# Fitting an antibody Fv to the charged helices and loops of an HTH-like domain

This site asks a binder to solve several chemical problems at once. Small, weakly polar helix residues lie near glutamates, a neighboring loop carries an arginine, and a glycine-rich turn offers mostly backbone. Covering such a surface displaces water, so buried polar groups need new partners.

The target is an HTH-like domain-containing protein from Pseudomonadota. All structures and binding outcomes here are computed, and none comes from an assay.

Target sequence: MAITTTLASIGEALEKSPRNGYVAELHLQVIKHHNALQNVTGKEFCEGLGIGTSFGTEFAKMKKIAPRLIQAGLDVDKL

Starting Fv: VH: QVQLVQSGAELKKPGSSVKVSCKASGYLFLVQAVNWVKQAPGQGLEWIGRIRPATEDIHYNQDFKDKATLTVDKSTNTAYMELSSLRSEDTAVYYCARLYDRSLQDWGQGTLVTVSS VL: DIQMTQSPSTLSASVGDRVTITCKASENIDYTLSWYQQKPGKAPKLLIYGASNLQTGVPSRFSGSGSGTDFTLTISSLQPDDFATYYCGQYDYFRFTFGQGTKVEVK

Predicted complex (target, then binder):
Amino acid sequence: MAITTTLASIGEALEKSPRNGYVAELHLQVIKHHNALQNVTGKEFCEGLGIGTSFGTEFAKMKKIAPRLIQAGLDVDKL
Amino acid sequence: QVQLVQSGAELKKPGSSVKVSCKASGYLFLVQAVNWVKQAPGQGLEWIGRIRPATEDIHYNQDFKDKATLTVDKSTNTAYMELSSLRSEDTAVYYCARLYDRSLQDWGQGTLVTVSS
Amino acid sequence: DIQMTQSPSTLSASVGDRVTITCKASENIDYTLSWYQQKPGKAPKLLIYGASNLQTGVPSRFSGSGSGTDFTLTISSLQPDDFATYYCGQYDYFRFTFGQGTKVEVK
């Protein structure tokens, strides 16, 4: 999946989330797509997606924890 | 720079259709939604709908669902709005605008569509 | 649908005046409100996003405040360039809605 397609699907998922569930959905989407996002900086992610650059920290955190969650049994395809 | 460049003014007869273009540059066109806005003479801004180019996911203002059709050409980074069955009340300036951080940050210059017999 | 109600519809003011425009949302929209300026024959221009953040290049005499349902745009000292029509707008899910506009004109 091209990086632009991945970012577009994340943007659509964020739009579908309730107003108070926006950050939670962002976390889930980064974990779901962590493999495609491995070489993407937080700045590139936020500017490409069209969201506030302060979310770069949340992006980095979720990329960091995703491998351990998957090793523990998380199925990203069910997210 | 982000730029949204729209096609030129149109003079149309009632019952015909028109297709307005919006060519985007300077950002990830495929990722970020393009919105369309109507402004009738002397009136305020009225949202028509929006399209996310990569997914072609479209949402319309209910008032425009039978009037406007939004499409994109991904290869030329161009969004289109087609208005069908034109009537005099469709006379307006039509804008495209880029959604960024939940606001309409960049706007096209506008396209005047005039419907007159 | 979320409705945005601006007041006043028209405001007469002089250079140097403090101008205040309000926008009321029909339901809680938290901070997802933006303000736009439009001059005759021109496209709208984003002034304020997220209720209170100045867009790049917007003079510091413009400020935004509020959250939830009640929002305010303030021009601390009106300049000749500020005679224009102002719109609030909000994004919710897939939809964008505008207030009806406030025309700021010469007294």

Numbering runs sequentially along each chain, without an antibody numbering scheme. Residues labeled heavy or light belong to the binder. Each variant is built on, and compared with, the best design so far.

## 1. Heavy p.Ala54Leu

Heavy Ala54, in CDR-H2, only grazes target Ala8. The edit is predicted to improve binding and is carried forward. Leucine lies against target Thr4, Thr5 and Ala8, probably burying methyl-rich helix surface that alanine is too short to cover.

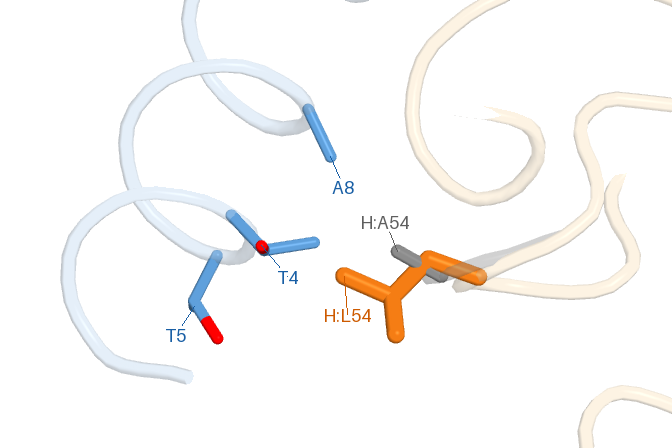
Heavy p.Ala54Leu beside target Thr4, Thr5 and Ala8, with old side chains gray, new ones orange and target residues blue. Dashes in these pictures mark polar contacts in a single prediction; only those that persist from model to model count as bonds in the text.

## 2. Heavy p.Arg52Pro + p.Tyr100Lys + p.Arg102Phe

Heavy Arg52 touches target Gly11 and forms a salt bridge with Glu15. In CDR-H3, heavy Tyr100 covers target Glu47, Gly50 and Ile51, while heavy Arg102 meets target Tyr22.

From what the model says, this set likely weakens binding greatly. No reliable pose emerges, so there are no new contacts to read. Proline cannot replace the salt bridge, but any of the edits could contribute.

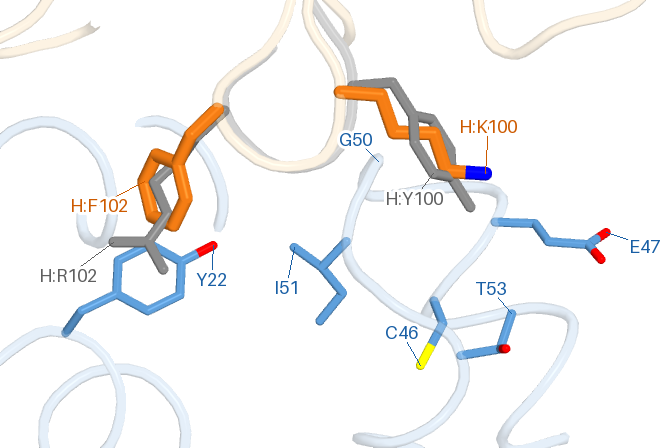
Heavy p.Tyr100Lys + p.Arg102Phe, laid onto the earlier pose, near target Tyr22, Glu47, Gly50 and Ile51.

## 3. Heavy p.Leu99Lys + light p.Tyr93Gln + light p.Phe94Tyr

Heavy Leu99 has no steady contact. In CDR-L3, light Tyr93 rests on target Lys16 and light Phe94 on target Glu15.

The predicted effect is favorable, and all three edits stay. Light Gln93 hydrogen-bonds to the backbone of target Lys16 and touches Ser17 and Pro18. Light Tyr94 spans target Glu15 and Lys16, while heavy Lys99 only brushes the target. A closer fit around the helix end may explain the gain, though no edit is isolated.

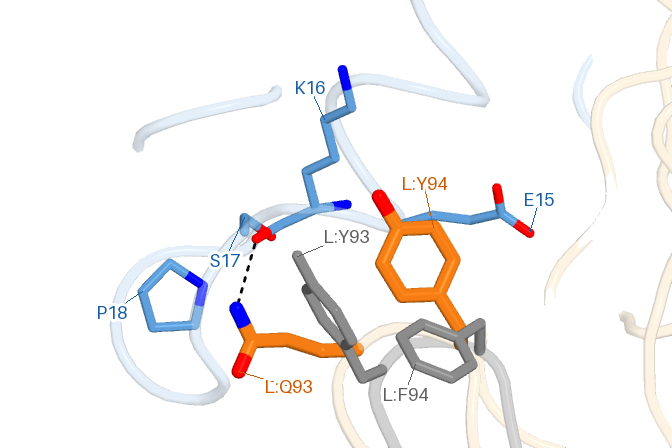
Light p.Tyr93Gln + p.Phe94Tyr with target Glu15, Lys16, Ser17 and Pro18.

## 4. Light p.Asp92Glu

Light Asp92 lies against target Arg19 and forms a salt bridge with it. Should the binder carry glutamate, its affinity is expected to hold steady, so aspartate stays. The longer acid keeps the bridge and adds a hydrogen bond to that arginine's backbone, perhaps offset by the cost of ordering a more flexible side chain.

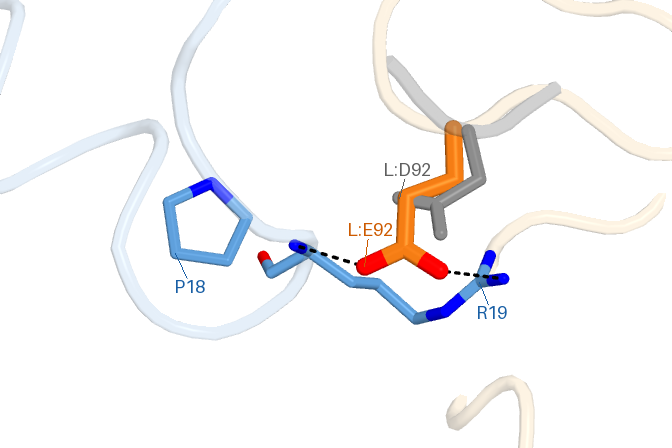
Light p.Asp92Glu beside target Pro18 and Arg19.

## 5. Heavy p.Leu30Asn

Heavy Leu30, in CDR-H1, touches target Thr4. The model classes this edit as roughly affinity-neutral, and it is not kept. Asparagine leaves target Thr4 and merely skims Ala8, suggesting that the leucine contact contributes little.

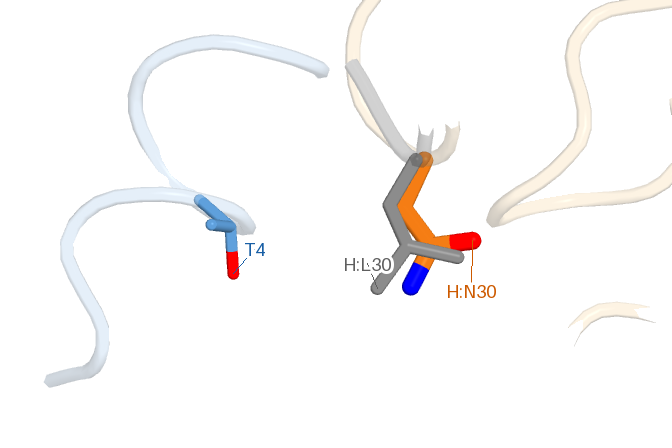
Heavy p.Leu30Asn near target Thr4.

## 6. Heavy p.Arg52Tyr + heavy p.Asp101Pro + light p.Asp30Ile

Heavy Arg52 lies along target Gly11, Glu12 and Glu15, pairing with the last. Heavy Asp101 hydrogen-bonds to the backbone of target Gly50 and Gly52, and light Asp30 touches target Arg19.

The prediction is a large regression, with no trustworthy pose. Tyrosine lacks arginine's charge, proline has no backbone NH to donate, and isoleucine removes an acid near a positive charge. Each is a plausible cause.

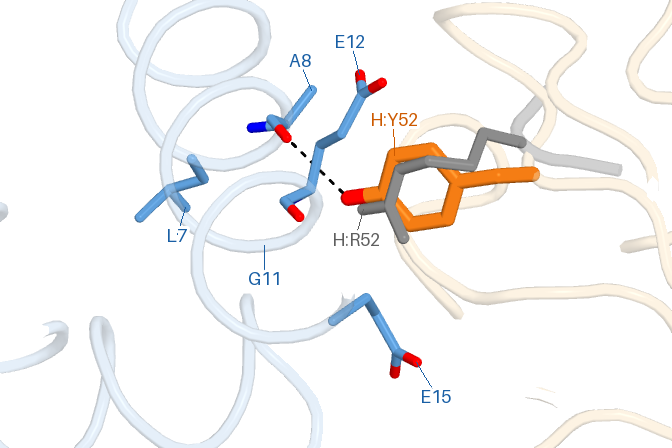
Heavy p.Arg52Tyr near target Ala8, Gly11, Glu12 and Glu15.

## 7. Heavy p.Gln32Arg + p.Leu54Gly + p.Tyr100Ser

Heavy Gln32 hydrogen-bonds to the backbone of target Glu47 and Gly48. Heavy Leu54 covers target Thr4 and Ala8, and heavy Tyr100 lies over target Gly50 through Gly52.

The model suggests that this combination diminishes binding. Heavy Arg32 and Ser100 still find backbone hydrogen bonds in the target's turn, but the ring's packing is gone and heavy Gly54 hardly reaches the helix. Lost surface coverage is a likely explanation.

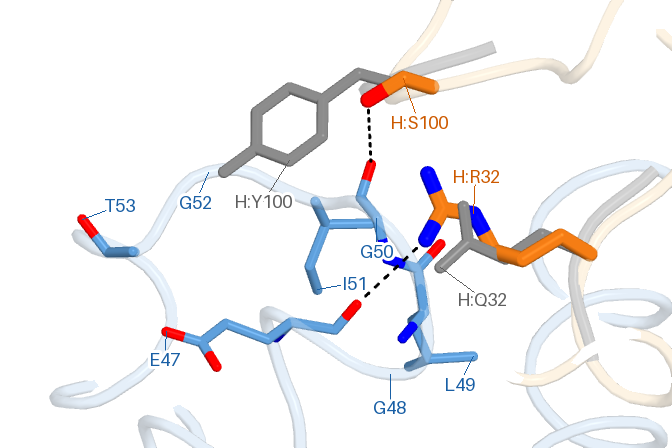
Heavy p.Gln32Arg + p.Tyr100Ser along target Glu47 through Thr53.

## 8. Heavy p.Ala33Gln + p.Arg52Tyr + p.Leu54Thr

Heavy Ala33 just reaches target Glu15, with which heavy Arg52 forms its salt bridge. Heavy Leu54 sits on target Thr4 and Ala8.

The computed effect is strongly detrimental. Heavy Tyr52 settles on target Ala8 and Gly11, away from the glutamates, and heavy Thr54 keeps only target Ala8. Target Glu15 gains a hydrogen bond from heavy Gln33 and a salt bridge from heavy Lys99, apparently without making up the loss. Every variant replacing heavy Arg52 has fared much worse, though always with other edits.

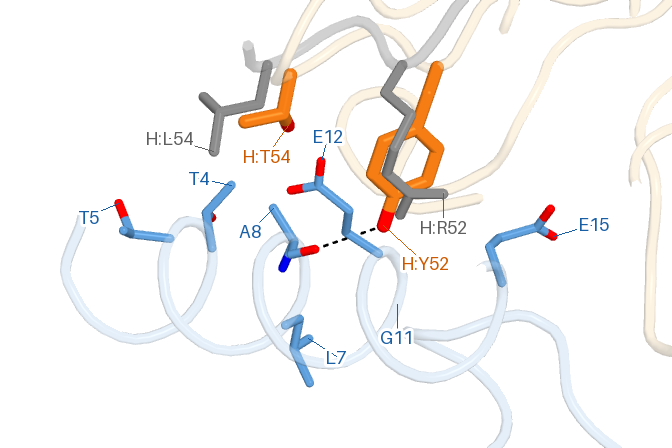
Heavy p.Arg52Tyr + p.Leu54Thr facing target Thr4, Ala8, Gly11, Glu12 and Glu15.

## 9. Heavy p.Lys99Asp + heavy p.Tyr100His + light p.Ile29Ser

Heavy Lys99 brushes target Glu15 and Gly50, heavy Tyr100 covers the target's turn, and light Ile29 leans on target Arg19.

With these edits, affinity is predicted to fall sharply. Heavy His100 keeps only target Gly50, and neither heavy Asp99 nor light Ser29 holds a steady contact. Reduced packing and an acid near target Glu15 may both hurt.

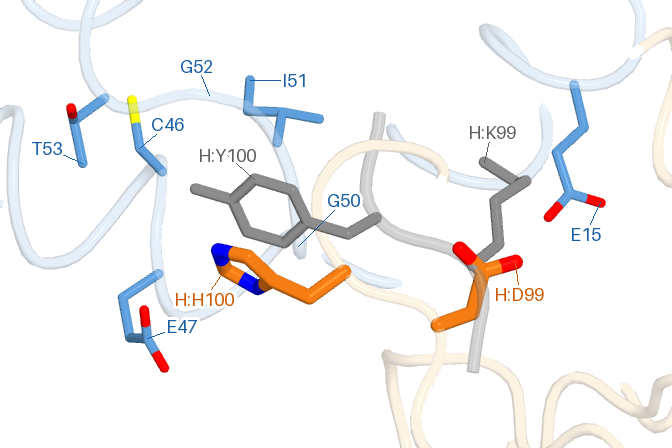
Heavy p.Tyr100His + p.Lys99Asp near target Glu15, Gly50, Ile51 and Gly52.

## 10. Heavy p.Leu30Ile + heavy p.Leu54Asn + light p.Tyr91Lys

Heavy Leu30 and Leu54 both touch target Thr4, the latter also Ala8. Light Tyr91 hydrogen-bonds through its backbone to target Arg19.

The variant is predicted to be affinity-reducing. Heavy Ile30 and light Lys91 preserve those contacts, but heavy Asn54 loses target Thr4. Poorer coverage of the helix may matter, as may the added positive charge near target Arg19.

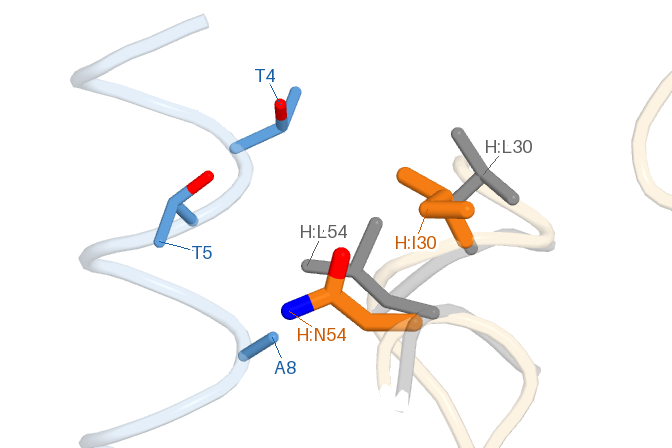
Heavy p.Leu54Asn + p.Leu30Ile with target Thr4, Thr5 and Ala8.

## 11. Light p.Tyr94Asn

Light Tyr94 lies across target Glu15 and Lys16. Against the best design so far, this lone edit is a large predicted step back. Asparagine retains only target Glu15, and heavy Arg50 and Arg52 lose some packing on the target's glutamates. The ring probably both covers the helix end and supports its neighbors.

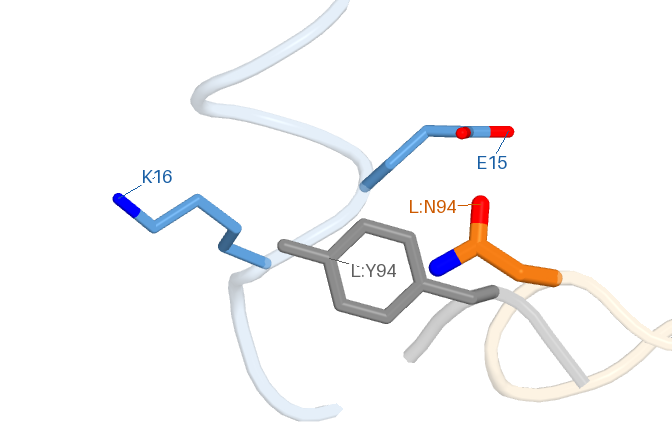
Light p.Tyr94Asn beside target Glu15 and Lys16.

## 12. Heavy p.Arg98Lys + heavy p.Arg102Lys + light p.Thr32Leu

Heavy Arg98 grazes target Gly50, heavy Arg102 touches target Tyr22, and light Thr32 hydrogen-bonds to target Arg19.

According to the model, binding likely changes little, and the edits are dropped. Heavy Lys98 makes no steady contact, while heavy Lys102 still meets target Tyr22. Light Leu32 touches target Arg19 without a hydrogen bond, but a new salt bridge from light Glu27 to that arginine may compensate.

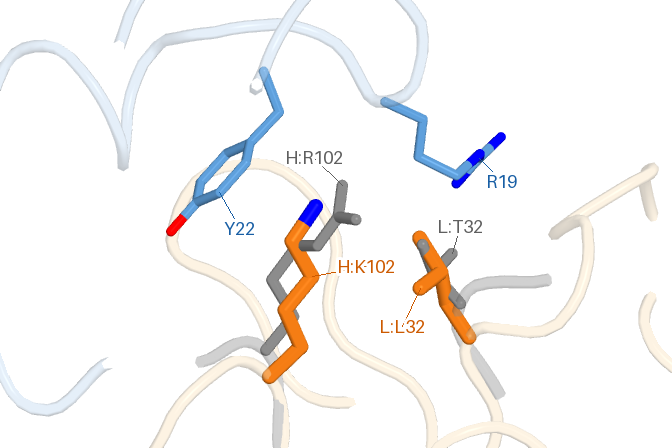
Heavy p.Arg102Lys + light p.Thr32Leu with target Arg19 and Tyr22.

## 13. Heavy p.Tyr100Arg

Heavy Tyr100 covers target Gly50 through Gly52 and hydrogen-bonds to the Ile51 backbone. The predicted effect is about neutral, so tyrosine stays. Arginine keeps that bond and the packing on target Gly50 and Ile51, trading Gly52 for a salt bridge with Glu47. A long side chain with a flat end can apparently stand in for the ring.

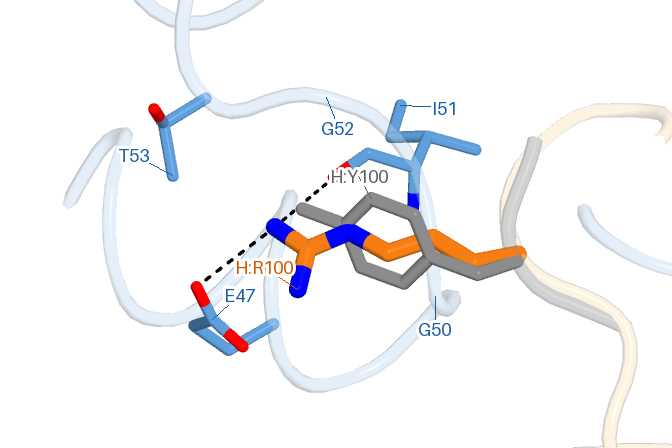
Heavy p.Tyr100Arg near target Glu47, Gly50, Ile51 and Gly52.

## 14. Heavy p.Leu28Phe + heavy p.Asp57Pro + light p.Tyr94Leu

Heavy Leu28 touches target Gly48, heavy Asp57 sits near the like charge of target Glu12, and light Tyr94 covers target Glu15 and Lys16.

Should the binder carry this set, its affinity is expected to fall. Yet heavy Phe28 adds target Glu47, heavy Pro57 removes the repulsion, and light Leu94 keeps both partners, so these contacts do not explain the result. As in variant 11, heavy Arg50 and Arg52 lose packing on the glutamates, hinting again at a supporting role for the ring.

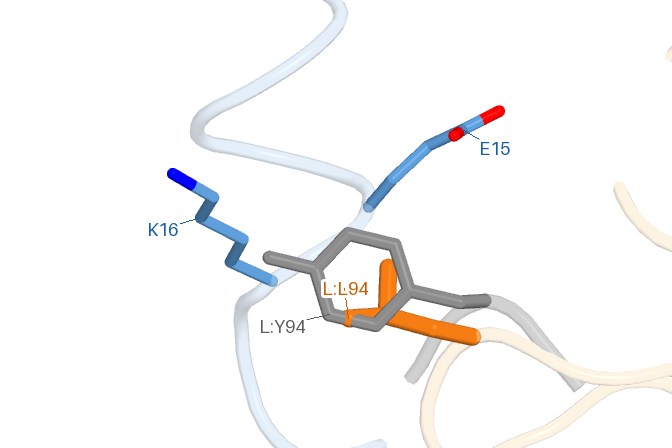
Light p.Tyr94Leu beside target Glu15 and Lys16.

## 15. Heavy p.Leu28Tyr + heavy p.Val31Pro + light p.Ile29Met

Heavy Leu28 meets target Gly48, heavy Val31 nestles among target Thr4, Leu7 and Leu49, and light Ile29 touches target Arg19.

The model rates this variant about affinity-neutral, and it is set aside. Heavy Tyr28 adds target Glu47, heavy Pro31 exchanges target Leu49 for Ala8, and light Met29 scarcely reaches target Arg19. Gains and losses may simply cancel.

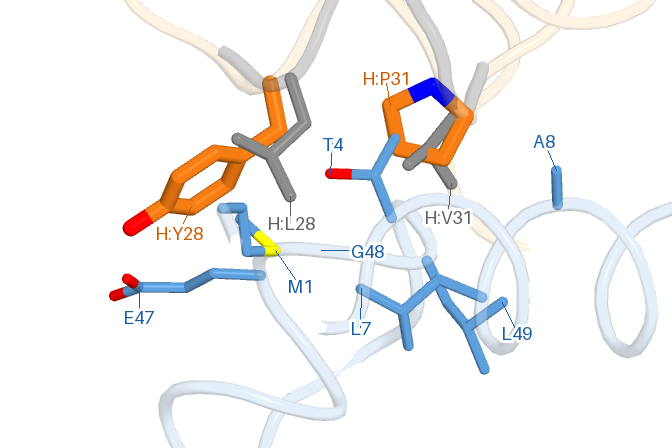
Heavy p.Val31Pro + p.Leu28Tyr with target Thr4, Leu7, Ala8, Glu47, Gly48 and Leu49.

## 16. Heavy p.Asp57Asn + light p.Thr32Asp + light p.Tyr91Phe

Heavy Asp57 lies close to target Glu12. Light Thr32 and the backbone of light Tyr91 both hydrogen-bond to target Arg19.

This set is a predicted improvement and is kept. Heavy Asn57 has no steady contact, but the repulsion is gone, and heavy Arg50 and Arg52 both gain salt bridges to target Glu12. Light Asp32 takes over the bridge to target Arg19 from light Asp92. Light Phe91 keeps its backbone bond and now touches target Glu15. Better charge matching is a plausible reason, though the edits cannot be credited separately.

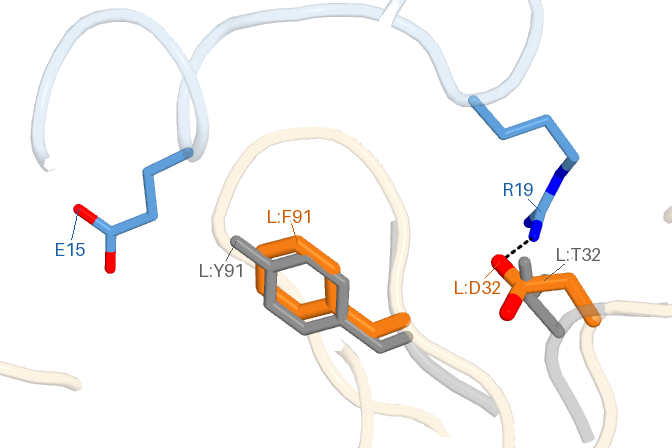
Light p.Tyr91Phe + p.Thr32Asp with target Glu15 and Arg19.

## What this target wants from a binder

Variant 16 is the best overall, carrying the edits from variants 1 and 3 along with its own. It is predicted to bind far better than the starting Fv, with a confidently modeled interface.

Final Fv: VH: QVQLVQSGAELKKPGSSVKVSCKASGYLFLVQAVNWVKQAPGQGLEWIGRIRPLTENIHYNQDFKDKATLTVDKSTNTAYMELSSLRSEDTAVYYCARKYDRSLQDWGQGTLVTVSS VL: DIQMTQSPSTLSASVGDRVTITCKASENIDYDLSWYQQKPGKAPKLLIYGASNLQTGVPSRFSGSGSGTDFTLTISSLQPDDFATYYCGQFDQYRFTFGQGTKVEVK

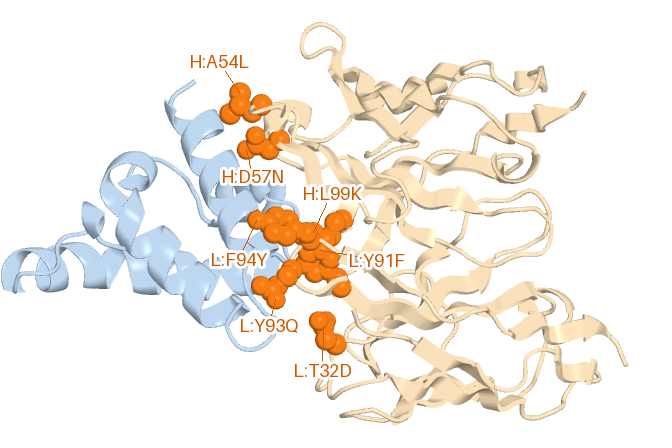
The final complex, with the target pale blue, the binder pale orange and side chains that differ from the start as orange spheres.

The predictions favor arginines at heavy 50 and 52 facing target Glu12 and Glu15, with neutral asparagine nearby at heavy 57. Target Arg19 is best served here by an acid at light 32 and hydrogen bonds from light 90 to 92.

Single edits give the clearest lessons: leucine at heavy 54 to cover target Thr4, Thr5 and Ala8, and a bulky residue, best as tyrosine, at light 94 over target Glu15 and Lys16. Beside it, light Gln93 reaches the target's backbone. The glycine-rich turn suits backbone hydrogen bonding from heavy Gln32 and Asp101, with tyrosine or arginine lying across it at heavy 100. Heavy 30 appears tolerant, and light 92 accepts either acid.

The predictions argue against a small polar residue at light 94. Less directly, because the evidence comes from combined edits, they disfavor replacing heavy Arg52, shrinking heavy 54 or 100, and placing acids near the target's glutamates.